Client: The target is the PRC barrel domain of ribosome maturation factor RimM from Lacticaseibacillus paracasei.

Target sequence: EGSYYYKDIIGLTVIDEQGQTLGKVNEILSPGPNDVWVIPRSGKSDILLPFLKSVVQSIDLDQKVAHVIVPEGL

Starting nanobody: QLQLQESGPGLVKPSETLSLTCTVSGGPVISSTYLWGWIRQPPGKGLEWIGDILYADTTFYNPSLENRVTISVDTSKNQFSLKLSSVTAADTAVYYCARRRYVGRGKLGIDVRGQGTLVTVSS

Computed backbone of the complex, before any changes:
Amino acid sequence: EGSYYYKDIIGLTVIDEQGQTLGKVNEILSPGPNDVWVIPRSGKSDILLPFLKSVVQSIDLDQKVAHVIVPEGL
Amino acid sequence: QLQLQESGPGLVKPSETLSLTCTVSGGPVISSTYLWGWIRQPPGKGLEWIGDILYADTTFYNPSLENRVTISVDTSKNQFSLKLSSVTAADTAVYYCARRRYVGRGKLGIDVRGQGTLVTVSS
């Protein structure tokens, strides 16, 4: 129950710690033990977020939202 | 214009640690868009991926090297580094630092690459 299928993650709206919508998860990369979420943005560079507890704070599958902390923002 | 430049000793003794630094000019080394990586090419052979780092703390290593590899970031100098421990002659190669990005279809590509530096492991 603590696991998520890729199909459930693709399409989630990603919201940062300031309440800003970053975009939606378009793809999941697996370059190593941690998955990386790809979040394209219109007219801006893609955002890459590692799937770590320090980054992904919550996932609400009913509302299709993930709340994150972007590590660069520190 | 983003530029990458490798630096470090060109000769390393067997069993010692190979240490290289990549200086990033024209953009910050902390990025939500790019990974920073090391690749190498042994003489007469193809390119071998060593590893990448994302956000200064999330590393991805080639499984064949992971026991000997450390990649780190120094944000105050806008640099990232490679340490490869317990080297042998098989580690002789041209080493490149690179900026990597998502290129679609589940793949990471090389966006910018340094010119490369030869490291020879020899007594």

Consultant: Every structure here, and every verdict on whether binding improves, weakens or holds, is computed rather than measured.

Client: Numbering each chain sequentially, the first design gives the binder histidine in place of Ile30, lysine in place of Tyr55 and asparagine in place of Arg105. What happens?

Consultant: Predicted affinity falls sharply. In the parent, meaning the best design so far, CDR1's Ile30 rests against target Glu72, while CDR3's Arg105 only grazes target Glu27. CDR2's Tyr55 lies against target Leu48, Pro50 and Pro71 and hydrogen-bonds to that leucine's backbone. Lysine may suit this nonpolar patch poorly, but the design cannot be placed reliably, and no single mutation can be blamed.

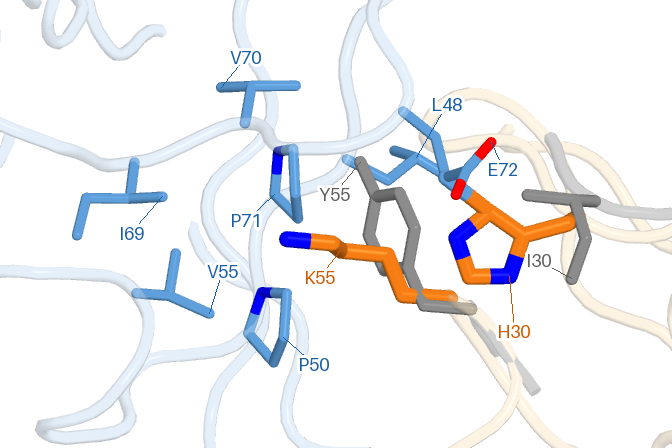
Lysine in place of Tyr55 and histidine in place of Ile30 near target Leu48, Pro50 and Glu72, with old side chains gray, new ones orange and target residues blue. In every panel, a dashed line is a polar contact in that particular model; the text counts only contacts that most of the models share.

Client: What about lysine in place of Thr33, in CDR1?

Consultant: That is expected to hurt badly. The threonine sits against target Ser45 and hydrogen-bonds to the backbone of target Asp46. No dependable binding arrangement emerges with lysine, whose long, charged side chain may not fit so close to the target's backbone.

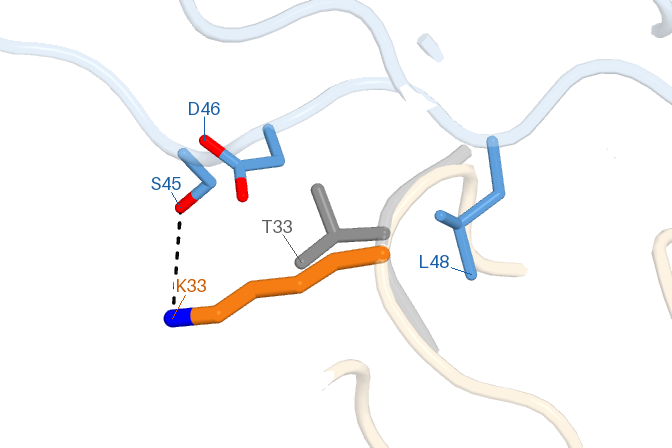
Lysine in place of Thr33, beside target Ser45, Asp46 and Leu48.

Client: And threonine in place of Ser31, in the same loop?

Consultant: Predicted affinity falls. Neither residue touches the target consistently, so the contacts do not explain the loss.

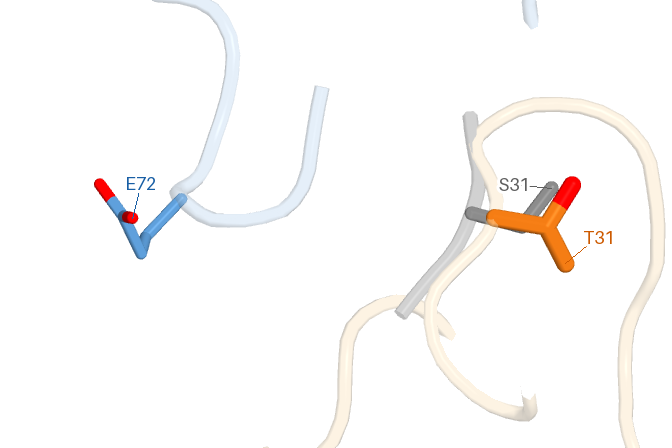
Threonine in place of Ser31, with target Glu72.

Client: How does serine in place of Tyr55 fare?

Consultant: It is expected to hurt, and the binder's position becomes uncertain. Serine keeps a hydroxyl, but probably cannot reach the backbone of target Leu48 or cover the nearby prolines as the tyrosine ring does.

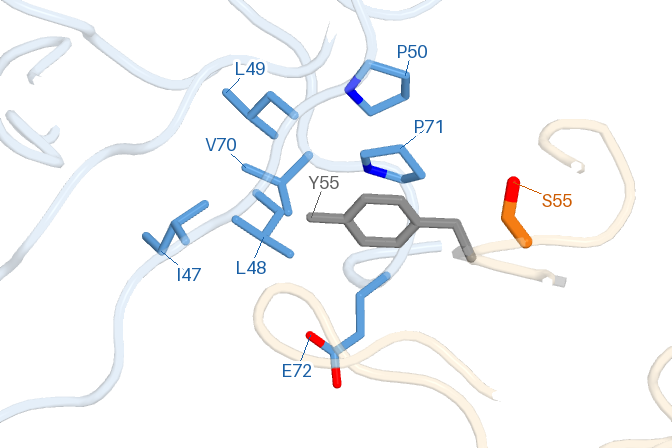
Serine in place of Tyr55, laid onto the parent's pose near target Leu48, Pro50 and Pro71.

Client: Suppose CDR1 takes valine in place of Ile30, arginine in place of Ser31 and aspartate in place of Leu35?

Consultant: Predicted affinity falls steeply. In the parent, Ile30 meets target Glu72, Ser31 has no regular partner and Leu35 just brushes target Leu48. Putting a charged aspartate near that leucine could be costly, but with three mutations and no trustworthy model of the complex, the cause stays open.

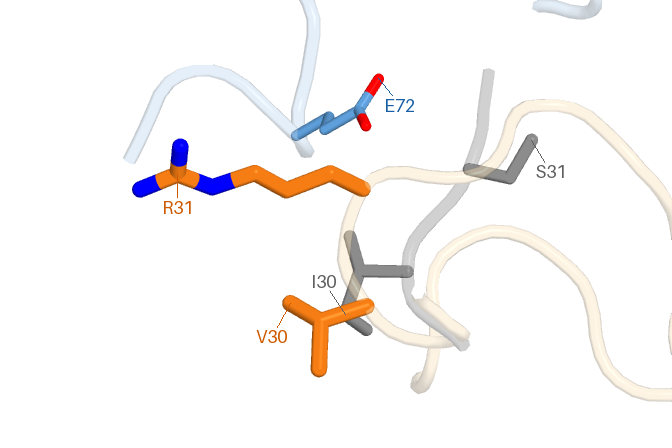
Valine in place of Ile30 and arginine in place of Ser31, overlaid on the parent's pose near target Glu72.

Client: Next is phenylalanine in place of Tyr55, glycine in place of Ala56 and histidine in place of Tyr102.

Consultant: Together they lower predicted affinity. Binder Phe55 gives up target Leu48, hydrogen bond included, and lies against target Leu49, Pro50, Val55 and Pro71. Binder position 56 makes no lasting contact either way. In CDR3, His102 keeps the tyrosine's hydrogen bond to target Glu27 and its packing against Leu29 and Val38, adding a bond to target Asp46. Meanwhile, binder Thr33 loses its bond to that aspartate's backbone. The mutations' effects cannot be separated.

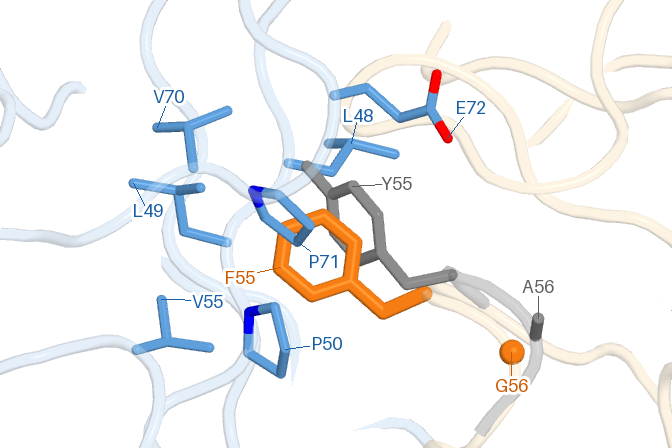
Phenylalanine in place of Tyr55 and glycine in place of Ala56, near target Leu49, Pro50 and Pro71.

Client: What does tryptophan in place of Tyr102 do alone?

Consultant: Predicted affinity falls, and no convincing complex emerges. Tyrosine bonds to target Glu27 while covering target Leu29 and Val38. The bulkier tryptophan, with its hydrogen-bond donor placed differently, may be unable to do both.

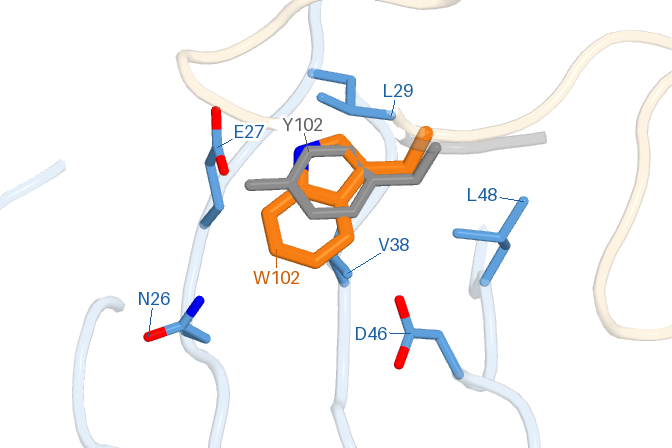
Tryptophan in place of Tyr102, near target Glu27, Leu29 and Val38.

Client: How about phenylalanine in place of Tyr55, tyrosine in place of Thr58 and phenylalanine in place of Leu108?

Consultant: Predicted affinity rises, and this design becomes the parent. In CDR2, Thr58 touches only target Pro50, whereas Tyr58 also spreads over target Pro31, Pro33, Asn34 and Val36 and hydrogen-bonds to the asparagine's backbone. Binder Phe55 again trades target Leu48 for Leu49 and Val55, and CDR3's Phe108 keeps the contact with target Leu29.

Elsewhere, binder Thr33 gains target Ile47 but loses its bond to Asp46, binder Phe60 leaves target Val36, and binder Gly106 loses its backbone bond to target Glu27. Aromatic rings pack well against prolines, so Tyr58 is a plausible source of the gain, though this design does not isolate it.

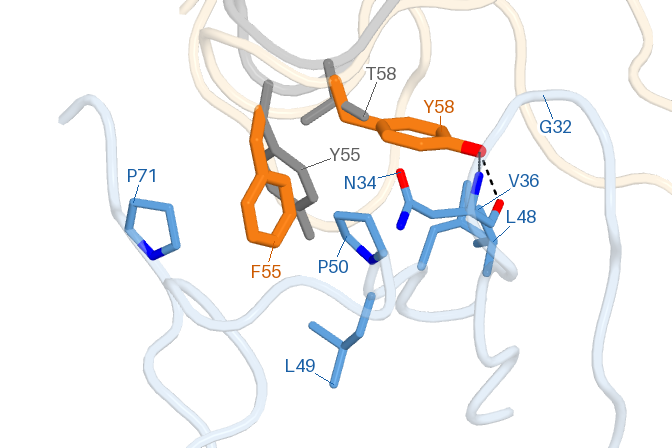
Phenylalanine in place of Tyr55 and tyrosine in place of Thr58, with target Asn34, Val36, Pro50 and Pro71.

Client: On that parent, what comes of histidine in place of Ile30?

Consultant: Predicted affinity is essentially unchanged, so isoleucine stays. It now leans on target Pro71, and histidine does the same, which suggests this contact is not very selective.

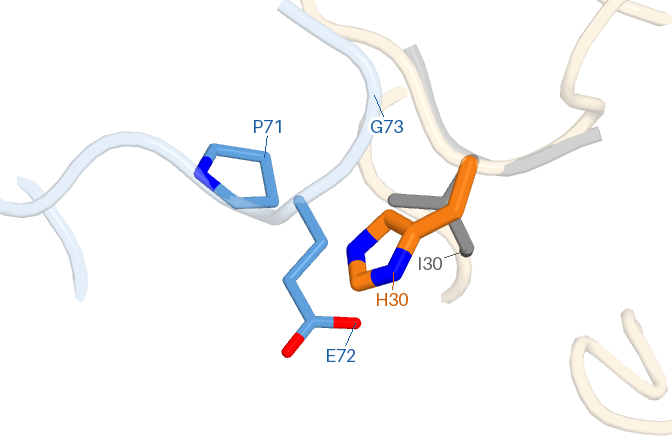
Histidine in place of Ile30, beside target Pro71 and Glu72.

Client: And tyrosine in place of Phe108?

Consultant: The mutation is expected to hurt. Phenylalanine sits against target Leu29, while tyrosine only skims it and target Pro31, although binder Leu35 gains contact with target Leu48. The added hydroxyl finds no hydrogen-bond partner on the target and may keep the ring from settling on this nonpolar surface.

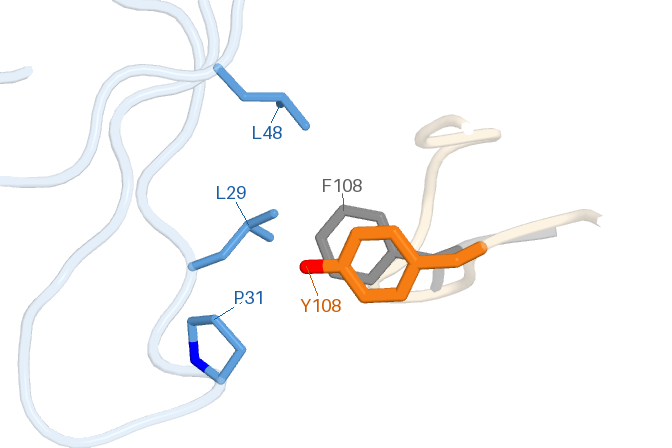
Tyrosine in place of Phe108, near target Leu29, Pro31 and Leu48.

Client: What happens with arginine in place of Tyr102?

Consultant: Predicted affinity falls a long way. Arginine forms salt bridges with target Glu27 and Asp46 and still touches Val38, but abandons target Leu29. Among several shifts elsewhere, binder Tyr58 loses target Pro33, while binder Leu35 and Phe108 gain target Leu48. Charged groups must shed water to pair up, so the salt bridges may return too little to replace the ring's packing.

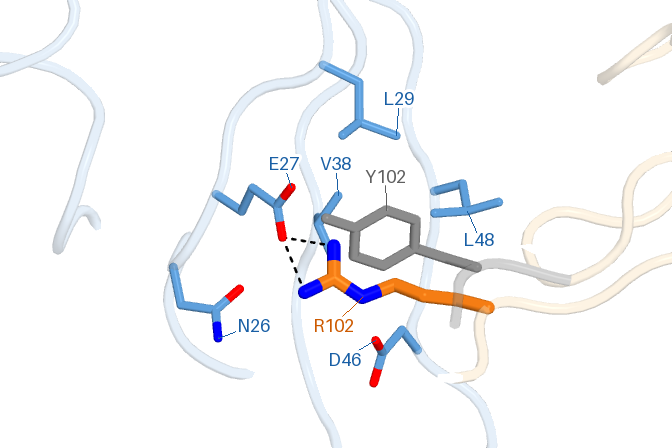
Arginine in place of Tyr102, with target Glu27, Leu29, Val38 and Asp46.

Client: And arginine in place of Leu54, in CDR2?

Consultant: A large fall in affinity is predicted. The leucine nestles against target Leu48 and Pro50, and with arginine the binder finds no well-defined position. A long, charged side chain on that hydrophobic surface is the likely problem.

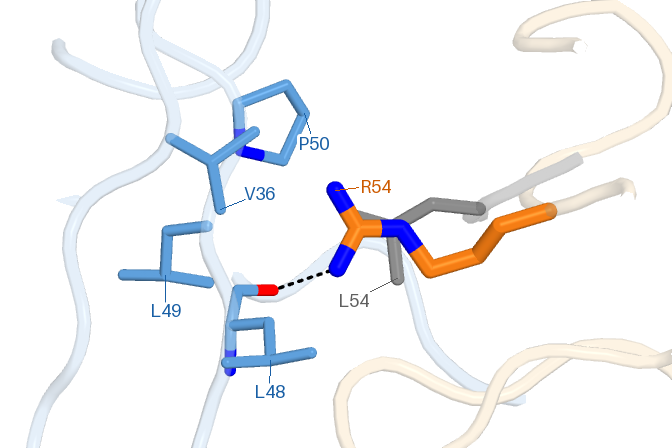
Arginine in place of Leu54, near target Val36, Leu48 and Pro50.

Client: What about asparagine in place of Tyr102?

Consultant: It is expected to hurt. Asparagine hydrogen-bonds to target Asp46 instead of Glu27 and loses the packing against target Leu29 and Val38. Binder Gly106 regains its backbone bond to target Glu27, but polar contacts again seem a poor exchange for the ring.

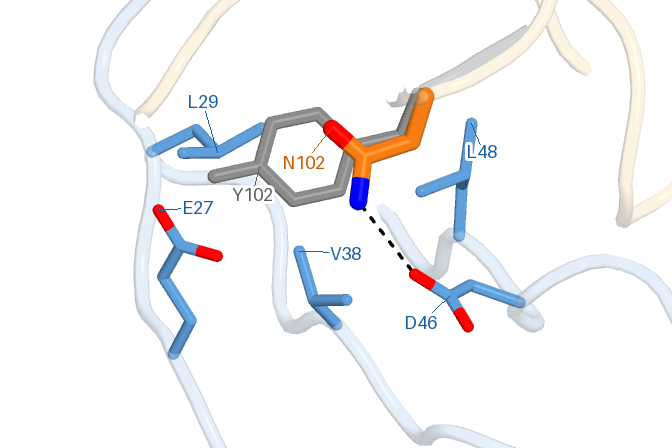
Asparagine in place of Tyr102, among target Glu27, Leu29, Val38 and Asp46.

Client: Now take leucine in place of Thr33, methionine in place of Tyr102 and histidine in place of Gly106.

Consultant: Predicted affinity falls heavily. In the parent, Thr33 fits against target Ser45 and Ile47, Tyr102 bonds to target Glu27, and CDR3's Gly106 lightly touches target Glu27 and Leu29. Methionine lacks the hydroxyl and the other two add bulk, but the modelled complex is too uncertain to show which matters.

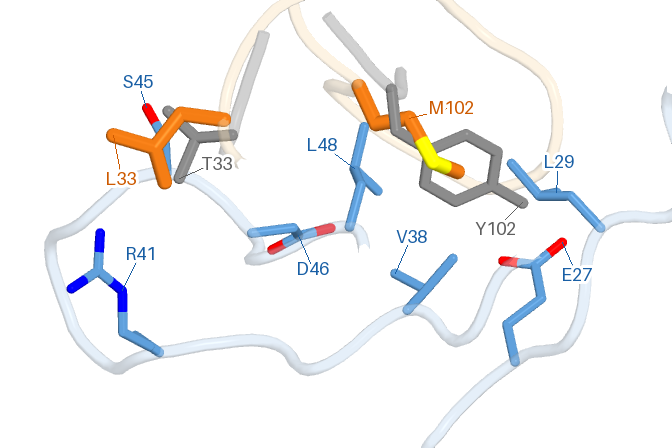
Methionine in place of Tyr102 and leucine in place of Thr33, near target Glu27, Val38 and Ser45.

Client: How does serine in place of Tyr34 turn out?

Consultant: Predicted affinity holds about level, and the parent is kept. This CDR1 tyrosine hardly reaches target Ser45, so there seems little to lose. Serine makes no consistent contact, while binder Arg101 picks up packing and a hydrogen bond with target Ser45.

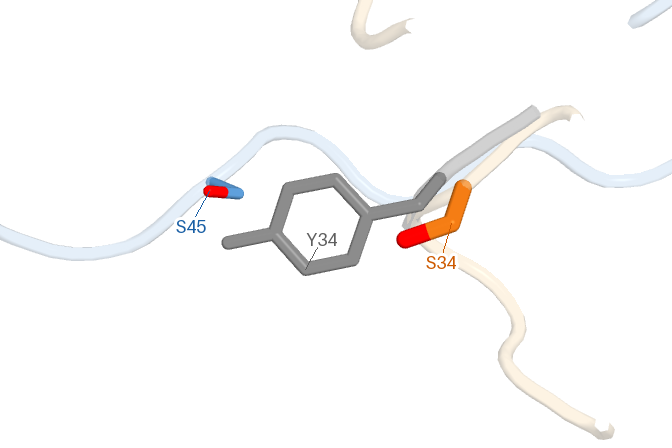
Serine in place of Tyr34, with target Ser45.

Client: And alanine in place of Thr59, in CDR2?

Consultant: That is expected to help, and it is carried forward. The threonine only grazes target Pro33, and alanine has no stable contact. Binder Ser32 gains contact with target Pro71, but the contacts offer no clear explanation for the improvement.

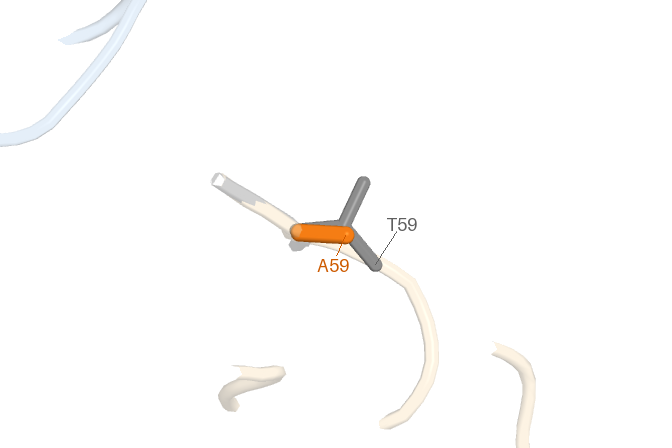
Alanine in place of Thr59, with no target residue close enough to draw.

Client: What of tyrosine in place of Phe60, tryptophan in place of Tyr102 and methionine in place of Phe108?

Consultant: The combination is expected to hurt greatly, and it leaves the binding geometry unresolved. In the parent, CDR2's Phe60 meets target Pro31, Phe108 meets target Leu29, and Tyr102 spans target Glu27, Leu29, Val38 and Leu48. Tryptophan is a suspect, given its result alone on an earlier parent, but the others may contribute.

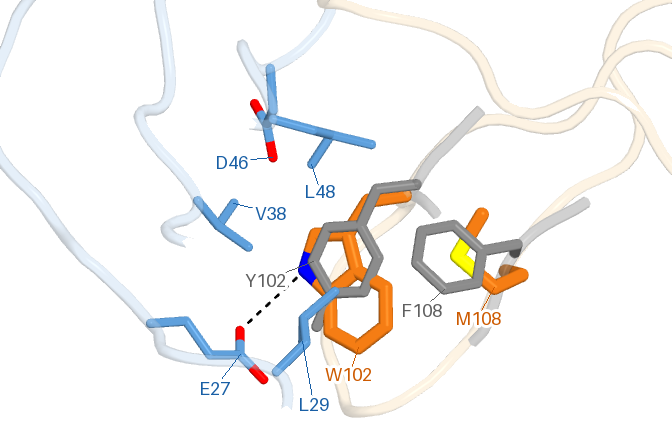
Tryptophan in place of Tyr102 and methionine in place of Phe108, near target Glu27, Leu29 and Leu48.

Client: What does methionine in place of Ser32 do?

Consultant: Predicted affinity rises, making this the new parent. This CDR1 position keeps its backbone-to-backbone hydrogen bond with target Leu48 and its contact with Pro71, and methionine also reaches target Ile47 and Val70. Its flexible, nonpolar side chain probably covers hydrophobic surface that serine leaves open, outweighing binder Leu54's lost contact with target Val36.

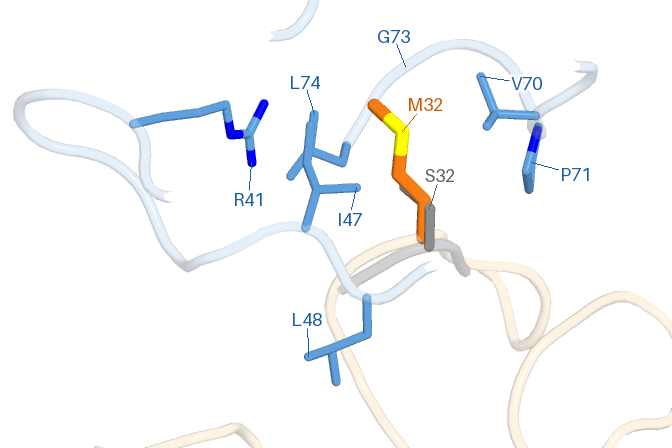
Methionine in place of Ser32, with target Ile47, Leu48, Val70 and Pro71.

Client: And glutamine in place of Tyr58?

Consultant: Predicted affinity falls. Glutamine hydrogen-bonds to target Asn34 and retains target Pro50 and Leu52. However, it loses the tyrosine's packing against target Pro31, Pro33, Asn34 and Val36, and a bond to the backbone of target Gly32. Binder Leu54 and Phe60 pick up target Val36, while binder Leu35 leaves target Leu48. This supports the idea that the target's loop favors a broad ring.

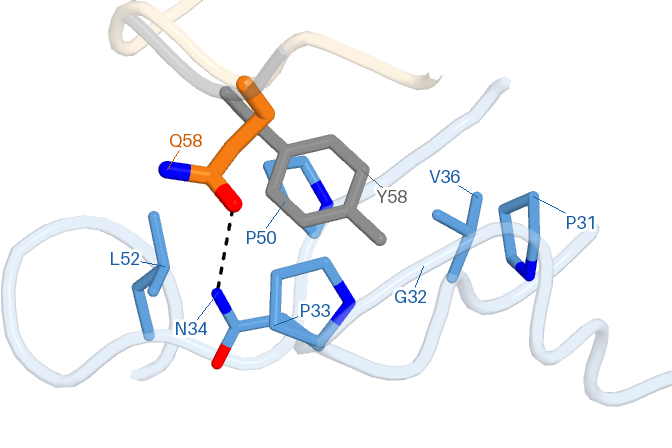
Glutamine in place of Tyr58, near target Pro31, Pro33, Asn34 and Pro50.

Client: Which design is best overall?

Consultant: It is the one with methionine in place of Ser32, phenylalanine in place of Tyr55, tyrosine in place of Thr58, alanine in place of Thr59 and phenylalanine in place of Leu108. Its predicted affinity is far above the starting design's, and its interface is modelled with confidence.

Final sequence: QLQLQESGPGLVKPSETLSLTCTVSGGPVISMTYLWGWIRQPPGKGLEWIGDILFADYAFYNPSLENRVTISVDTSKNQFSLKLSSVTAADTAVYYCARRRYVGRGKFGIDVRGQGTLVTVSS

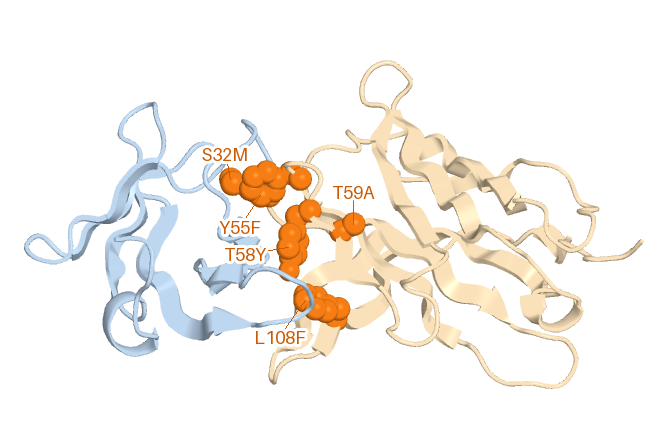
The whole final complex, with the target pale blue, the binder pale orange and side chains that differ from the start as orange spheres.

Client: So what does this target want from a binder?

Consultant: The predictions favor broad nonpolar packing, with a few well-placed hydrogen bonds. In CDR1, that means methionine at 32, reaching target Ile47 and Val70 while its backbone pairs with target Leu48, and a compact threonine at 33. In CDR2, Leu54 and Phe55 cover the hydrophobic surface around target Pro50, and Tyr58 lies across the target loop from Pro31 to Asn34, bonding to its backbone. Alanine is favored at binder position 59, for unclear reasons. In CDR3, Tyr102 combines ring packing with a bond to target Glu27, and Phe108 offers a nonpolar face to target Leu29.

Binder positions 30 and 34 tolerate histidine and serine respectively. The predictions argue against long, charged side chains at binder positions 33, 54 and 102, replacing the rings at 55, 58 or 102 with smaller polar groups, threonine at 31, tryptophan at 102 and a hydroxyl on the ring at 108. Even beside the target's acidic residues, new salt bridges are not expected to help if they cost the aromatic packing.